Mutating a nanobody against a fish fatty-acid binding protein

The target is a protein from teleost fish that contains a cytosolic fatty-acid binding domain, and the sequence used may be only part of it.

Target sequence: MGGGEGCEYLNRVRSPRTLLCPACLGTAQALSSPSLVLHSQHTMAFSGKWETESQEGYEEFCKLLGIPDDIIEKGRNYKLITEVVQNGEEFTWTQVYPTNKTVSNKFVIGQECDMETIGGKKFKATVTMEGGKLSTSFPKYHHTSEISGGKLIEISTTGSVVLKRTSKKI

The binder is a nanobody of 113 residues, with this starting sequence: QVQLVESGGGLVQPGRSLRLSCAASGYTEDIFNMAWYRQAPGKQRELVASILGDIFEYYADSVKGRFTISRDNGKNTVYLQMNSLKPEDTAVYYCNVNPNEYWGQGTQVTVSS

Computed backbone of the complex, before any changes:
Amino acid sequence: MGGGEGCEYLNRVRSPRTLLCPACLGTAQALSSPSLVLHSQHTMAFSGKWETESQEGYEEFCKLLGIPDDIIEKGRNYKLITEVVQNGEEFTWTQVYPTNKTVSNKFVIGQECDMETIGGKKFKATVTMEGGKLSTSFPKYHHTSEISGGKLIEISTTGSVVLKRTSKKI
Amino acid sequence: QVQLVESGGGLVQPGRSLRLSCAASGYTEDIFNMAWYRQAPGKQRELVASILGDIFEYYADSVKGRFTISRDNGKNTVYLQMNSLKPEDTAVYYCNVNPNEYWGQGTQVTVSS
Repeated sequence: MGGGEGCEYLNRVRSPRTLLCPACLGTAQALSSPSLVLHSQHTMAFSGKWETESQEGYEEFCKLLGIPDDIIEKGRNYKLITEVVQNGEEFTWTQVYPTNKTVSNKFVIGQECDMETIGGKKFKATVTMEGGKLSTSFPKYHHTSEISGGKLIEISTTGSVVLKRTSKKI
Repeated sequence: QVQLVESGGGLVQPGRSLRLSCAASGYTEDIFNMAWYRQAPGKQRELVASILGDIFEYYADSVKGRFTISRDNGKNTVYLQMNSLKPEDTAVYYCNVNPNEYWGQGTQVTVSS
């Protein structure tokens, strides 16, 4: 639920917020001198403009937060635009909501960074990258992002509930 | 046995503030989410706010910008800061752990001039 994208998104029918984006939770791990091998590979793999095309586990995740069925339904088909600018280990991860509200987070792999959700909640996160996959972990939440089959795949896990968001490049 | 103890309700004038607390005890595992619901006379119980971990927060539109949910690090205690209270906020407020699993006894909040 990094930033709680799905659920925060539902919290505003006309102005959805999100708690489930990589940018909101970010991912982090060892910074500096990360293997020079990592530096030379996929330096821009996440860069692009991504549009959400499907979500699995969306309803279960929202119900975990207690969100009413009618609000869940209203948000089911909203398409989040995610704009990523990756420059090596530096990321600017911007989420654009249907109402043109945006939240943008900048992070560096391995460095603890200040981040913010669309609702203004501030938190600290450290993003890691292993094998081209971005990860972050909190005591009760884990998030990953990767490029697979030309699509941005984000997986958020809390307890036994898994939310998977698939986005296409546009 | 899991127990939820709410406190902080009361009678206040419109525009004032209250802070509700809910302490969970008897729970042997980390609590993933905690929530506040309310039920006004003659109305169905509605979700007011919920928090998952320290990060994800949800607010009903009717309270957004006025209410803030929070929890203590390392404690199973959730708070609801209610600012700029309105007569419409009059209700019994219930604490909930893991949606629909455990409920508190409720604490009355009455906002009247």

The site includes a helix bearing target F61, L64 and L65, the loop after it, and nearby strands and loops bearing K121, F138, K140, Y141 and T158. Numbering runs sequentially along each chain and follows no antibody scheme. All structures and changes in binding here come from computation, not experiment. Every mutation is in the binder, and each mutant is compared with the parent sequence, the best design up to that point.

True or false: with I31V, S50D and Y59K, the binder holds the target less well than the parent sequence does.

Prediction: True, and the mutant has no reliable pose. In the parent, the backbone of CDR1 residue I31 hydrogen-bonds to target K140. In CDR2, S50 hydrogen-bonds to the backbone of target L65, and Y59 grazes target N11. Aspartate may be a poor partner for a backbone carbonyl, but the three mutations cannot be judged separately.

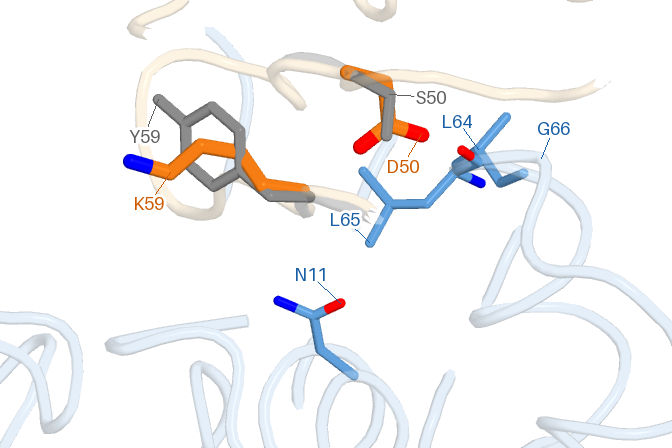
S50D and Y59K laid onto the parent's pose near target N11, L64, L65 and G66, with old side chains gray, new ones orange and target residues blue. Each close-up shows one of several predicted models, with close polar atoms joined by dashes; the discussion ignores those that don't recur across predictions.

After the L52Q mutation, does binding to the target go down?

Prediction: Yes, it goes down. L52, in CDR2, rests against target F61, L64, L65 and T158, a largely hydrophobic patch. With glutamine, no pose can be trusted. Its amide probably finds too few hydrogen-bond partners there to pay for being buried.

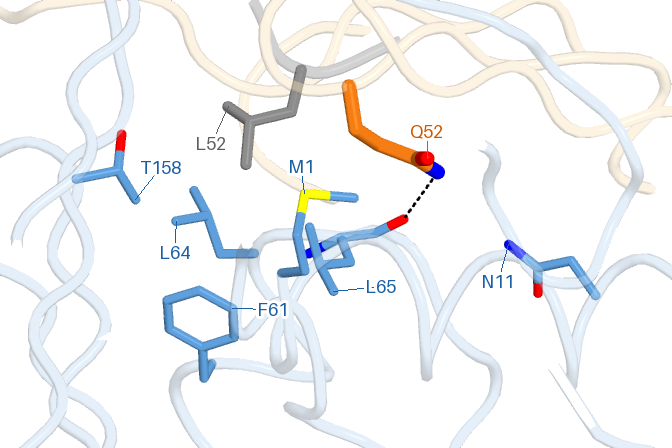
L52Q with target F61, L64, L65 and T158.

What is your best estimate: does Y59V strengthen, weaken or preserve binding?

Prediction: It roughly preserves it, and the parent is kept. The tyrosine only brushes target N11. With valine, the pose shifts and the backbone at position 59 hydrogen-bonds to N11, for no net gain. The ring seems to contribute little.

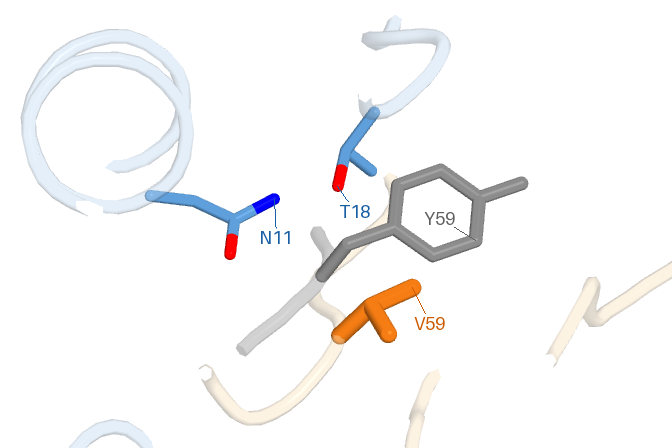
Y59V with target N11 and T18.

True or false: with L52Y, the binder no longer binds as well as the parent.

Prediction: True, it binds less well, and its placement is uncertain. Tyrosine offers target F61, L64 and L65 plenty of nonpolar surface, but it is bulkier than leucine and ends in a hydroxyl. Together with L52Q, this suggests that the patch suits a compact, wholly nonpolar side chain.

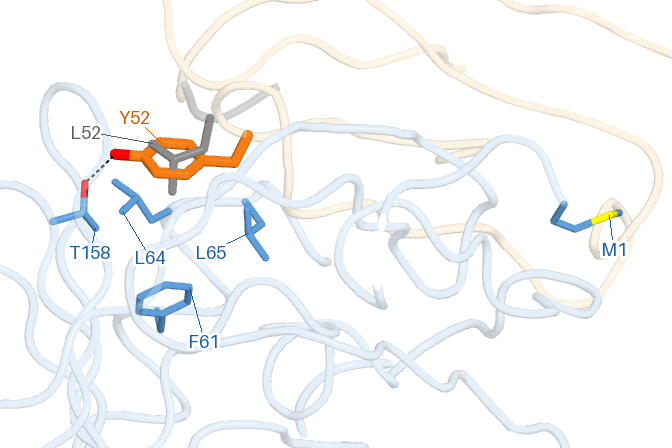
L52Y with target F61, L64, L65 and T158.

Does binding drop after the F32L mutation?

Prediction: No, it goes up instead, and F32L enters the parent sequence. In CDR1, the phenylalanine lies against target K140, T158 and G159. Leucine keeps K140 and G159 but trades T158 for L64. As the pose shifts, binder N33 meets target L65, binder N98 meets target L64, and framework K64 moves away from the like-charged target R12. The smaller side chain may let the binder settle closer to the helix.

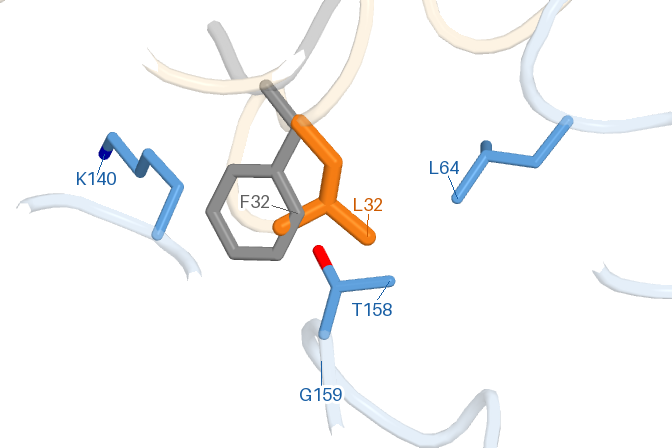
F32L with target L64, K140, T158 and G159.

Would you expect I55G, E57T and N98W together to strengthen, weaken or preserve binding?

Prediction: They weaken it greatly, leaving no dependable pose. In the parent, CDR2 residue I55 packs against target F123 and F138, its neighbor E57 forms a salt bridge with target K121, and CDR3 residue N98 touches target L64. The mutant removes a hydrophobic side chain, removes a charge and adds bulk beside the helix. Any of these could be costly.

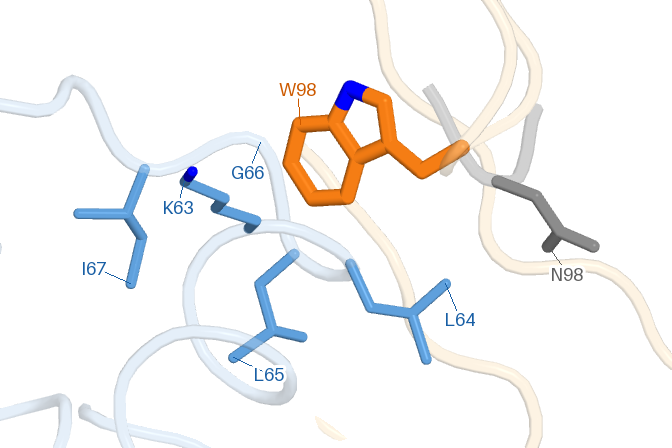
N98W laid onto the parent's pose beside target K63, L64, L65, G66 and I67.

True or false: E57D leaves the binder with a weaker hold on the target.

Prediction: True. Aspartate keeps the salt bridge to target K121, but the pose shifts. Binder D30 gains contact with target K140, while binder N33 stops packing against target L64 and L65, and binder N98 loses L64. Holding the bridge with a shorter side chain may draw the binder off the helix.

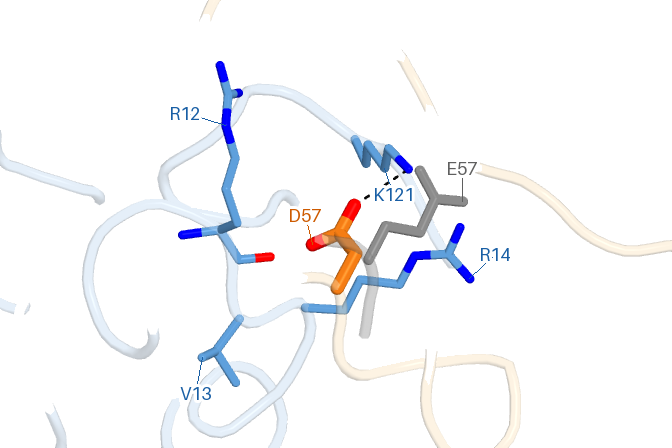
E57D with target R12, V13, R14 and K121.

With the I55A mutation, is binding reduced?

Prediction: Yes, sharply, and the model cannot place the binder with confidence. Isoleucine reaches the rings of target F123 and F138, which alanine's methyl group is probably too short to cover. Trimming this side chain is enough for a large loss, so I55G may well have contributed to the earlier triple mutant's result.

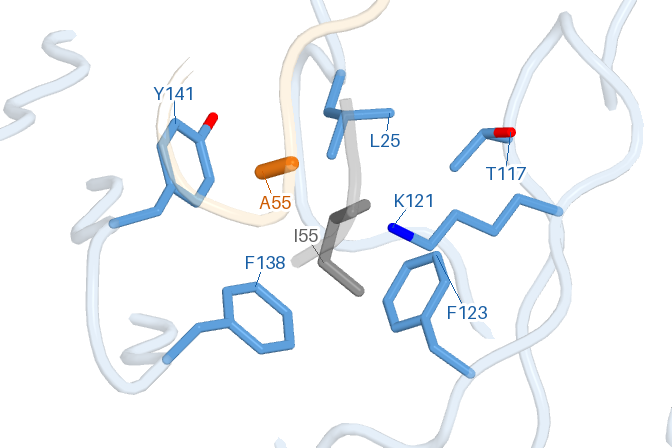
I55A with target L25, K121, F123, F138 and Y141.

By your estimate, does F56Y strengthen, weaken or preserve binding?

Prediction: It weakens it by a wide margin, and no convincing pose emerges. In this parent, CDR2 residue F56 nestles among target P22, C24, L25 and Y141. Tyrosine adds only a hydroxyl, so these mostly nonpolar surroundings may lack either the room or a hydrogen-bond partner for it.

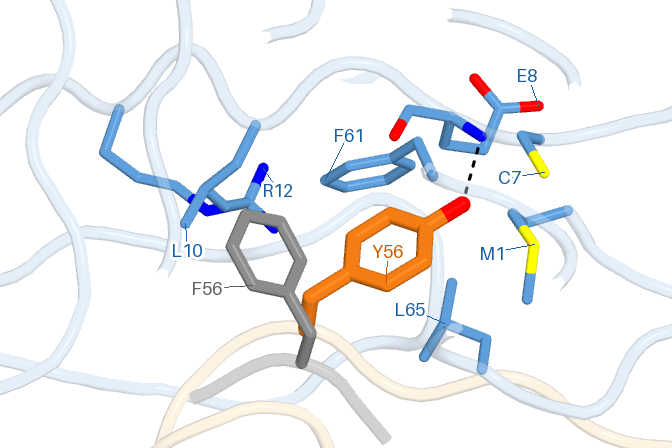
F56Y with target C7, L10, R12, F61 and L65.

True or false: with G53V, the binder falls behind the parent.

Prediction: False; it binds better, and G53V is carried forward. This CDR2 glycine hardly reaches target P139 and K140, whereas valine packs against K140 and Y141. In the shifted pose, binder I55 gains target Y141 and binder F56 gains target F61, though binder L32 loses target G159 and binder N98 loses target L64. Valine plausibly fills a gap beside the lysine's hydrocarbon stem and the tyrosine ring.

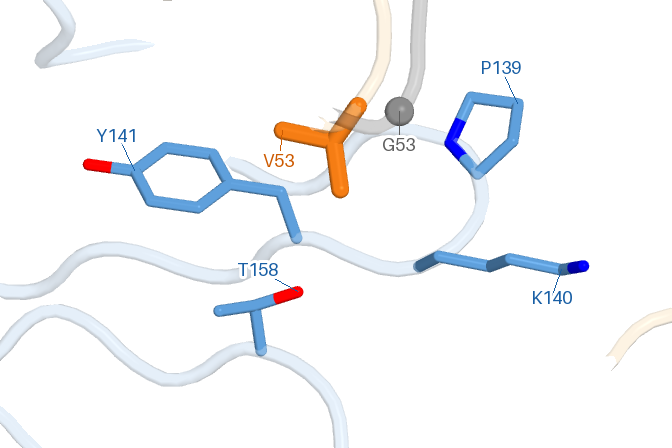
G53V with target P139, K140, Y141 and T158.

Does the Y59F mutation lower binding?

Prediction: No, it stays about level, and the parent is unchanged. Y59 has no lasting target contact here, and phenylalanine only skims target N11. The pose shifts to put binder I55 against target L25 and binder F56 against target P22 and L25, without a clear benefit. As with Y59V, the position appears peripheral.

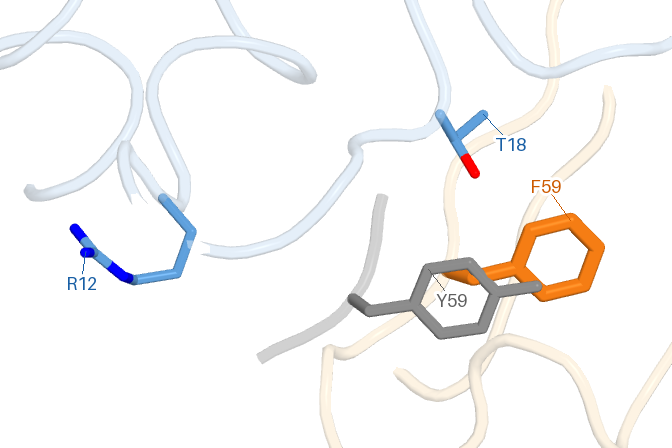
Y59F with target R12 and T18.

What would you estimate for S50K: stronger, weaker or unchanged binding?

Prediction: Much weaker, with no reliable pose. Serine's small hydroxyl hydrogen-bonds to the backbone of target L65. Lysine can also donate hydrogen bonds, but it is probably too long for this space and costly to bury. Both charged replacements at position 50 occur in poorer mutants, although only lysine is tested alone.

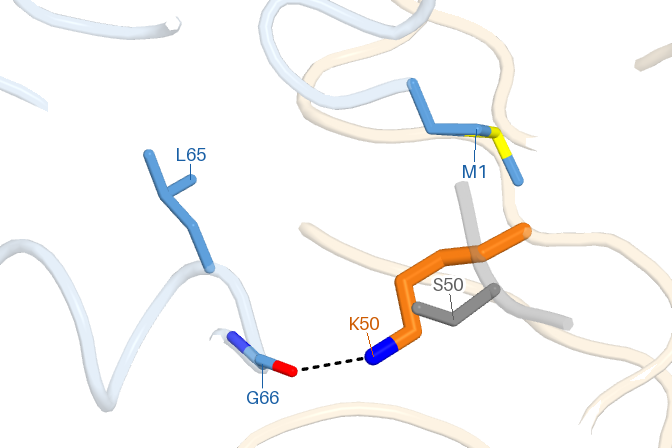
S50K with target M1, L65 and G66.

True or false: with E57D, N100S and E101D, the binder no longer matches the parent's binding.

Prediction: False; it binds better, and all three mutations join the parent sequence. Positions 100 and 101, in CDR3, make no persistent target contact before or after. E57 by now only grazes target Y9, V13 and K121, and D57 grazes just K121. The pose shifts and binder N98 regains target L64, but the contacts do not say which mutation helps. E57D, unfavorable alone earlier, may be tolerated because this parent no longer has the salt bridge.

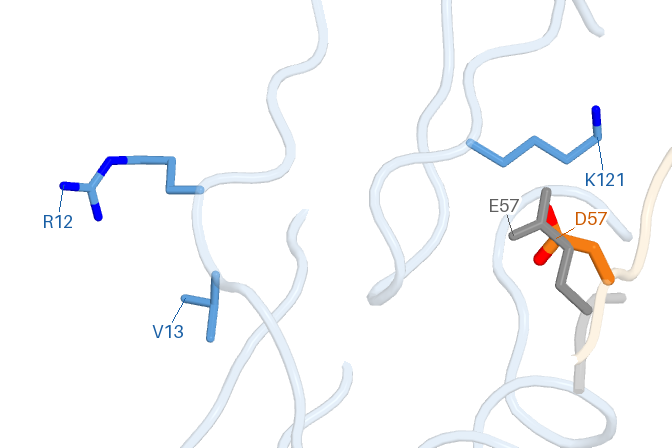
E57D with target R12, V13 and K121.

After N33Q, does binding go down?

Prediction: Yes, it does. CDR1 residue N33 hydrogen-bonds to the backbone of target L64 and packs against L64 and L65. Glutamine keeps these contacts and adds a hydrogen bond to the L65 backbone, while binder S50 and Y58 gain packing against L65. However, in the shifted pose binder L32 and N98 both lose target L64, including a hydrogen bond from N98 to its backbone. The longer side chain seems to gain at its neighbors' expense.

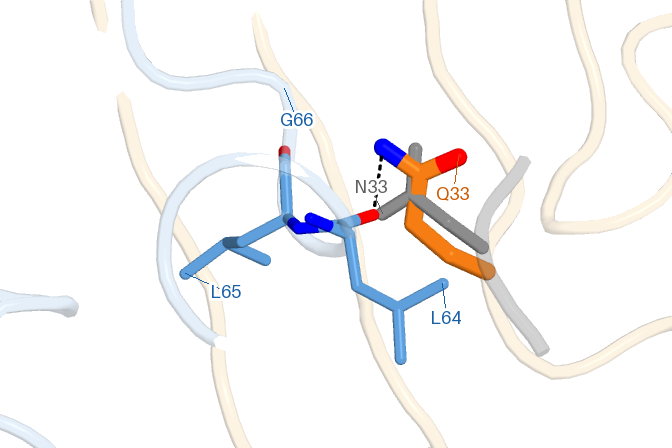
N33Q with target L64, L65 and G66.

Do you expect I55W, Y58M and P99N to strengthen, weaken or preserve binding?

Prediction: They weaken it severely, and the pose is left in doubt. In the parent, I55 meets target F138 and Y141, CDR2 residue Y58 lies on target L20, I67 and P68, and CDR3 residue P99 touches target L64. Tryptophan may crowd its site, methionine gives up a flat ring, and asparagine replaces a rigid, nonpolar one. Their separate effects are unknown.

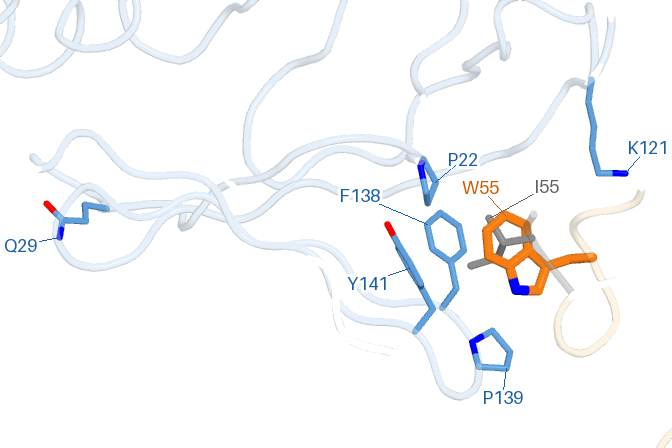
I55W with target P22, Q29, K121, F138, P139 and Y141.

True or false: with L32F, I55V and Y58W, the binder binds less well than the parent.

Prediction: True, far less well. L32 contacts target L64, K140 and T158, whereas phenylalanine reaches only K140 and G159. V55 keeps target F138 but exchanges Y141 for T27 and F123. W58 keeps target I67 and P68, trades L20 for I71 and hydrogen-bonds to the C7 backbone. As the pose shifts, binder D30 meets target K140 and the backbone of binder E29 loses its hydrogen bond to it. Reversing F32L plausibly hurts, but that mutation is not isolated here.

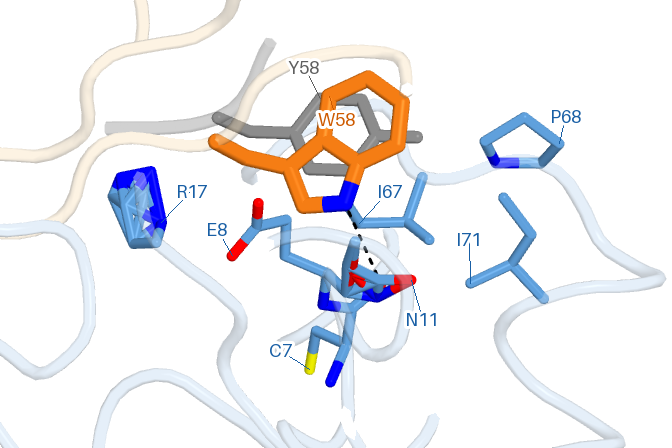
Y58W with target C7, N11, I67, P68 and I71.

Is binding lower after the D54G mutation?

Prediction: No, it stays much the same, and the parent is retained. With either residue, this CDR2 position makes only glancing contact with target K121, so the charge seems dispensable. Binder N98 loses target L64 and framework R71 comes near the like-charged target K140, at no clear cost.

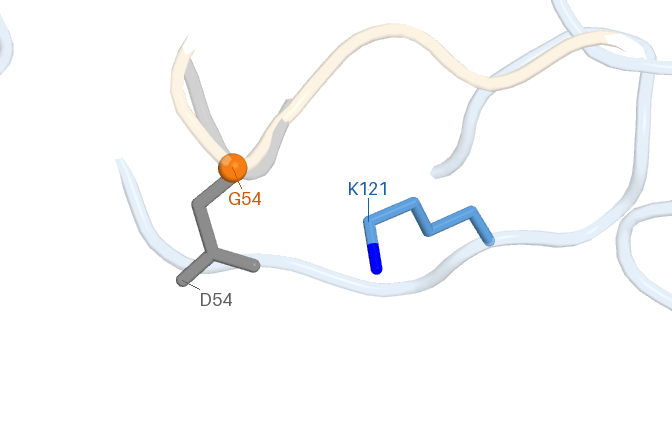
D54G with target K121.

What is your estimate for T28D, L32Y and D57E: do they strengthen, weaken or preserve binding?

Prediction: They weaken it greatly. In CDR1, T28 brushes target K140, while D28 makes no stable contact. Y32 keeps target K140 and T158 and adds G159, but loses L64. E57 restores the salt bridge to target K121. In the shifted pose, binder D30 and R71 approach target K140, the E29 backbone loses its hydrogen bond to it, binder N33 loses target L65, and binder I55 loses target Y141. No single mutation can be blamed, but a ring at position 32 again coincides with lost L64 contact, and the salt bridge does not rescue the mutant.

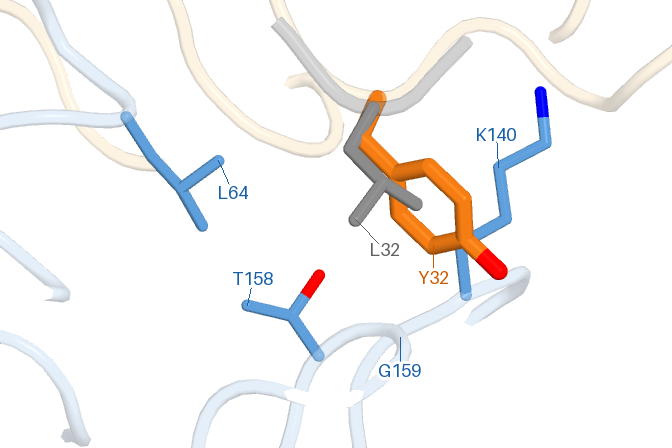
L32Y with target L64, K140, T158 and G159.

The best design overall carries F32L, G53V, E57D, N100S and E101D. Its modelled interface is confident, and it is predicted to bind far better than the starting nanobody.

Final sequence: QVQLVESGGGLVQPGRSLRLSCAASGYTEDILNMAWYRQAPGKQRELVASILVDIFDYYADSVKGRFTISRDNGKNTVYLQMNSLKPEDTAVYYCNVNPSDYWGQGTQVTVSS

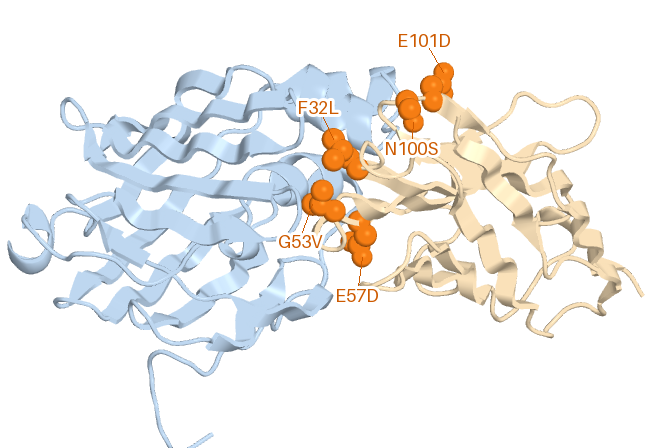
The whole final complex, with the target pale blue, the binder pale orange and side chains that differ from the start as orange spheres.

For this target, the predictions favor a closely fitted hydrophobic surface on CDR1 and CDR2. That means leucine at binder position 32 between target L64 and K140, leucine at 52 against target F61, L64 and L65, and valine at 53 against target K140 and Y141. Isoleucine at 55 covers target F138 and Y141, and phenylalanine at 56 sits among target C24, F61, L65 and Y141. Binder Y58 and P99 add packing, though neither is tested alone.

The favored polar contacts are short side chains reaching the target's backbone, with binder N33 and N98 bonding to L64 and binder S50 to L65. The binder's own backbone at E29 and I31 bonds to target K140. Positions 54 and 59 tolerate the changes tried, and a salt bridge from position 57 to target K121 appears optional.

The predictions argue against lengthening the side chains at 33 or 50, putting polar groups at 52 or 56, trimming 55 to alanine, and placing an aromatic ring at 32. They also disfavor gaining a new hydrogen bond or salt bridge at the cost of the fit around target L64 and L65.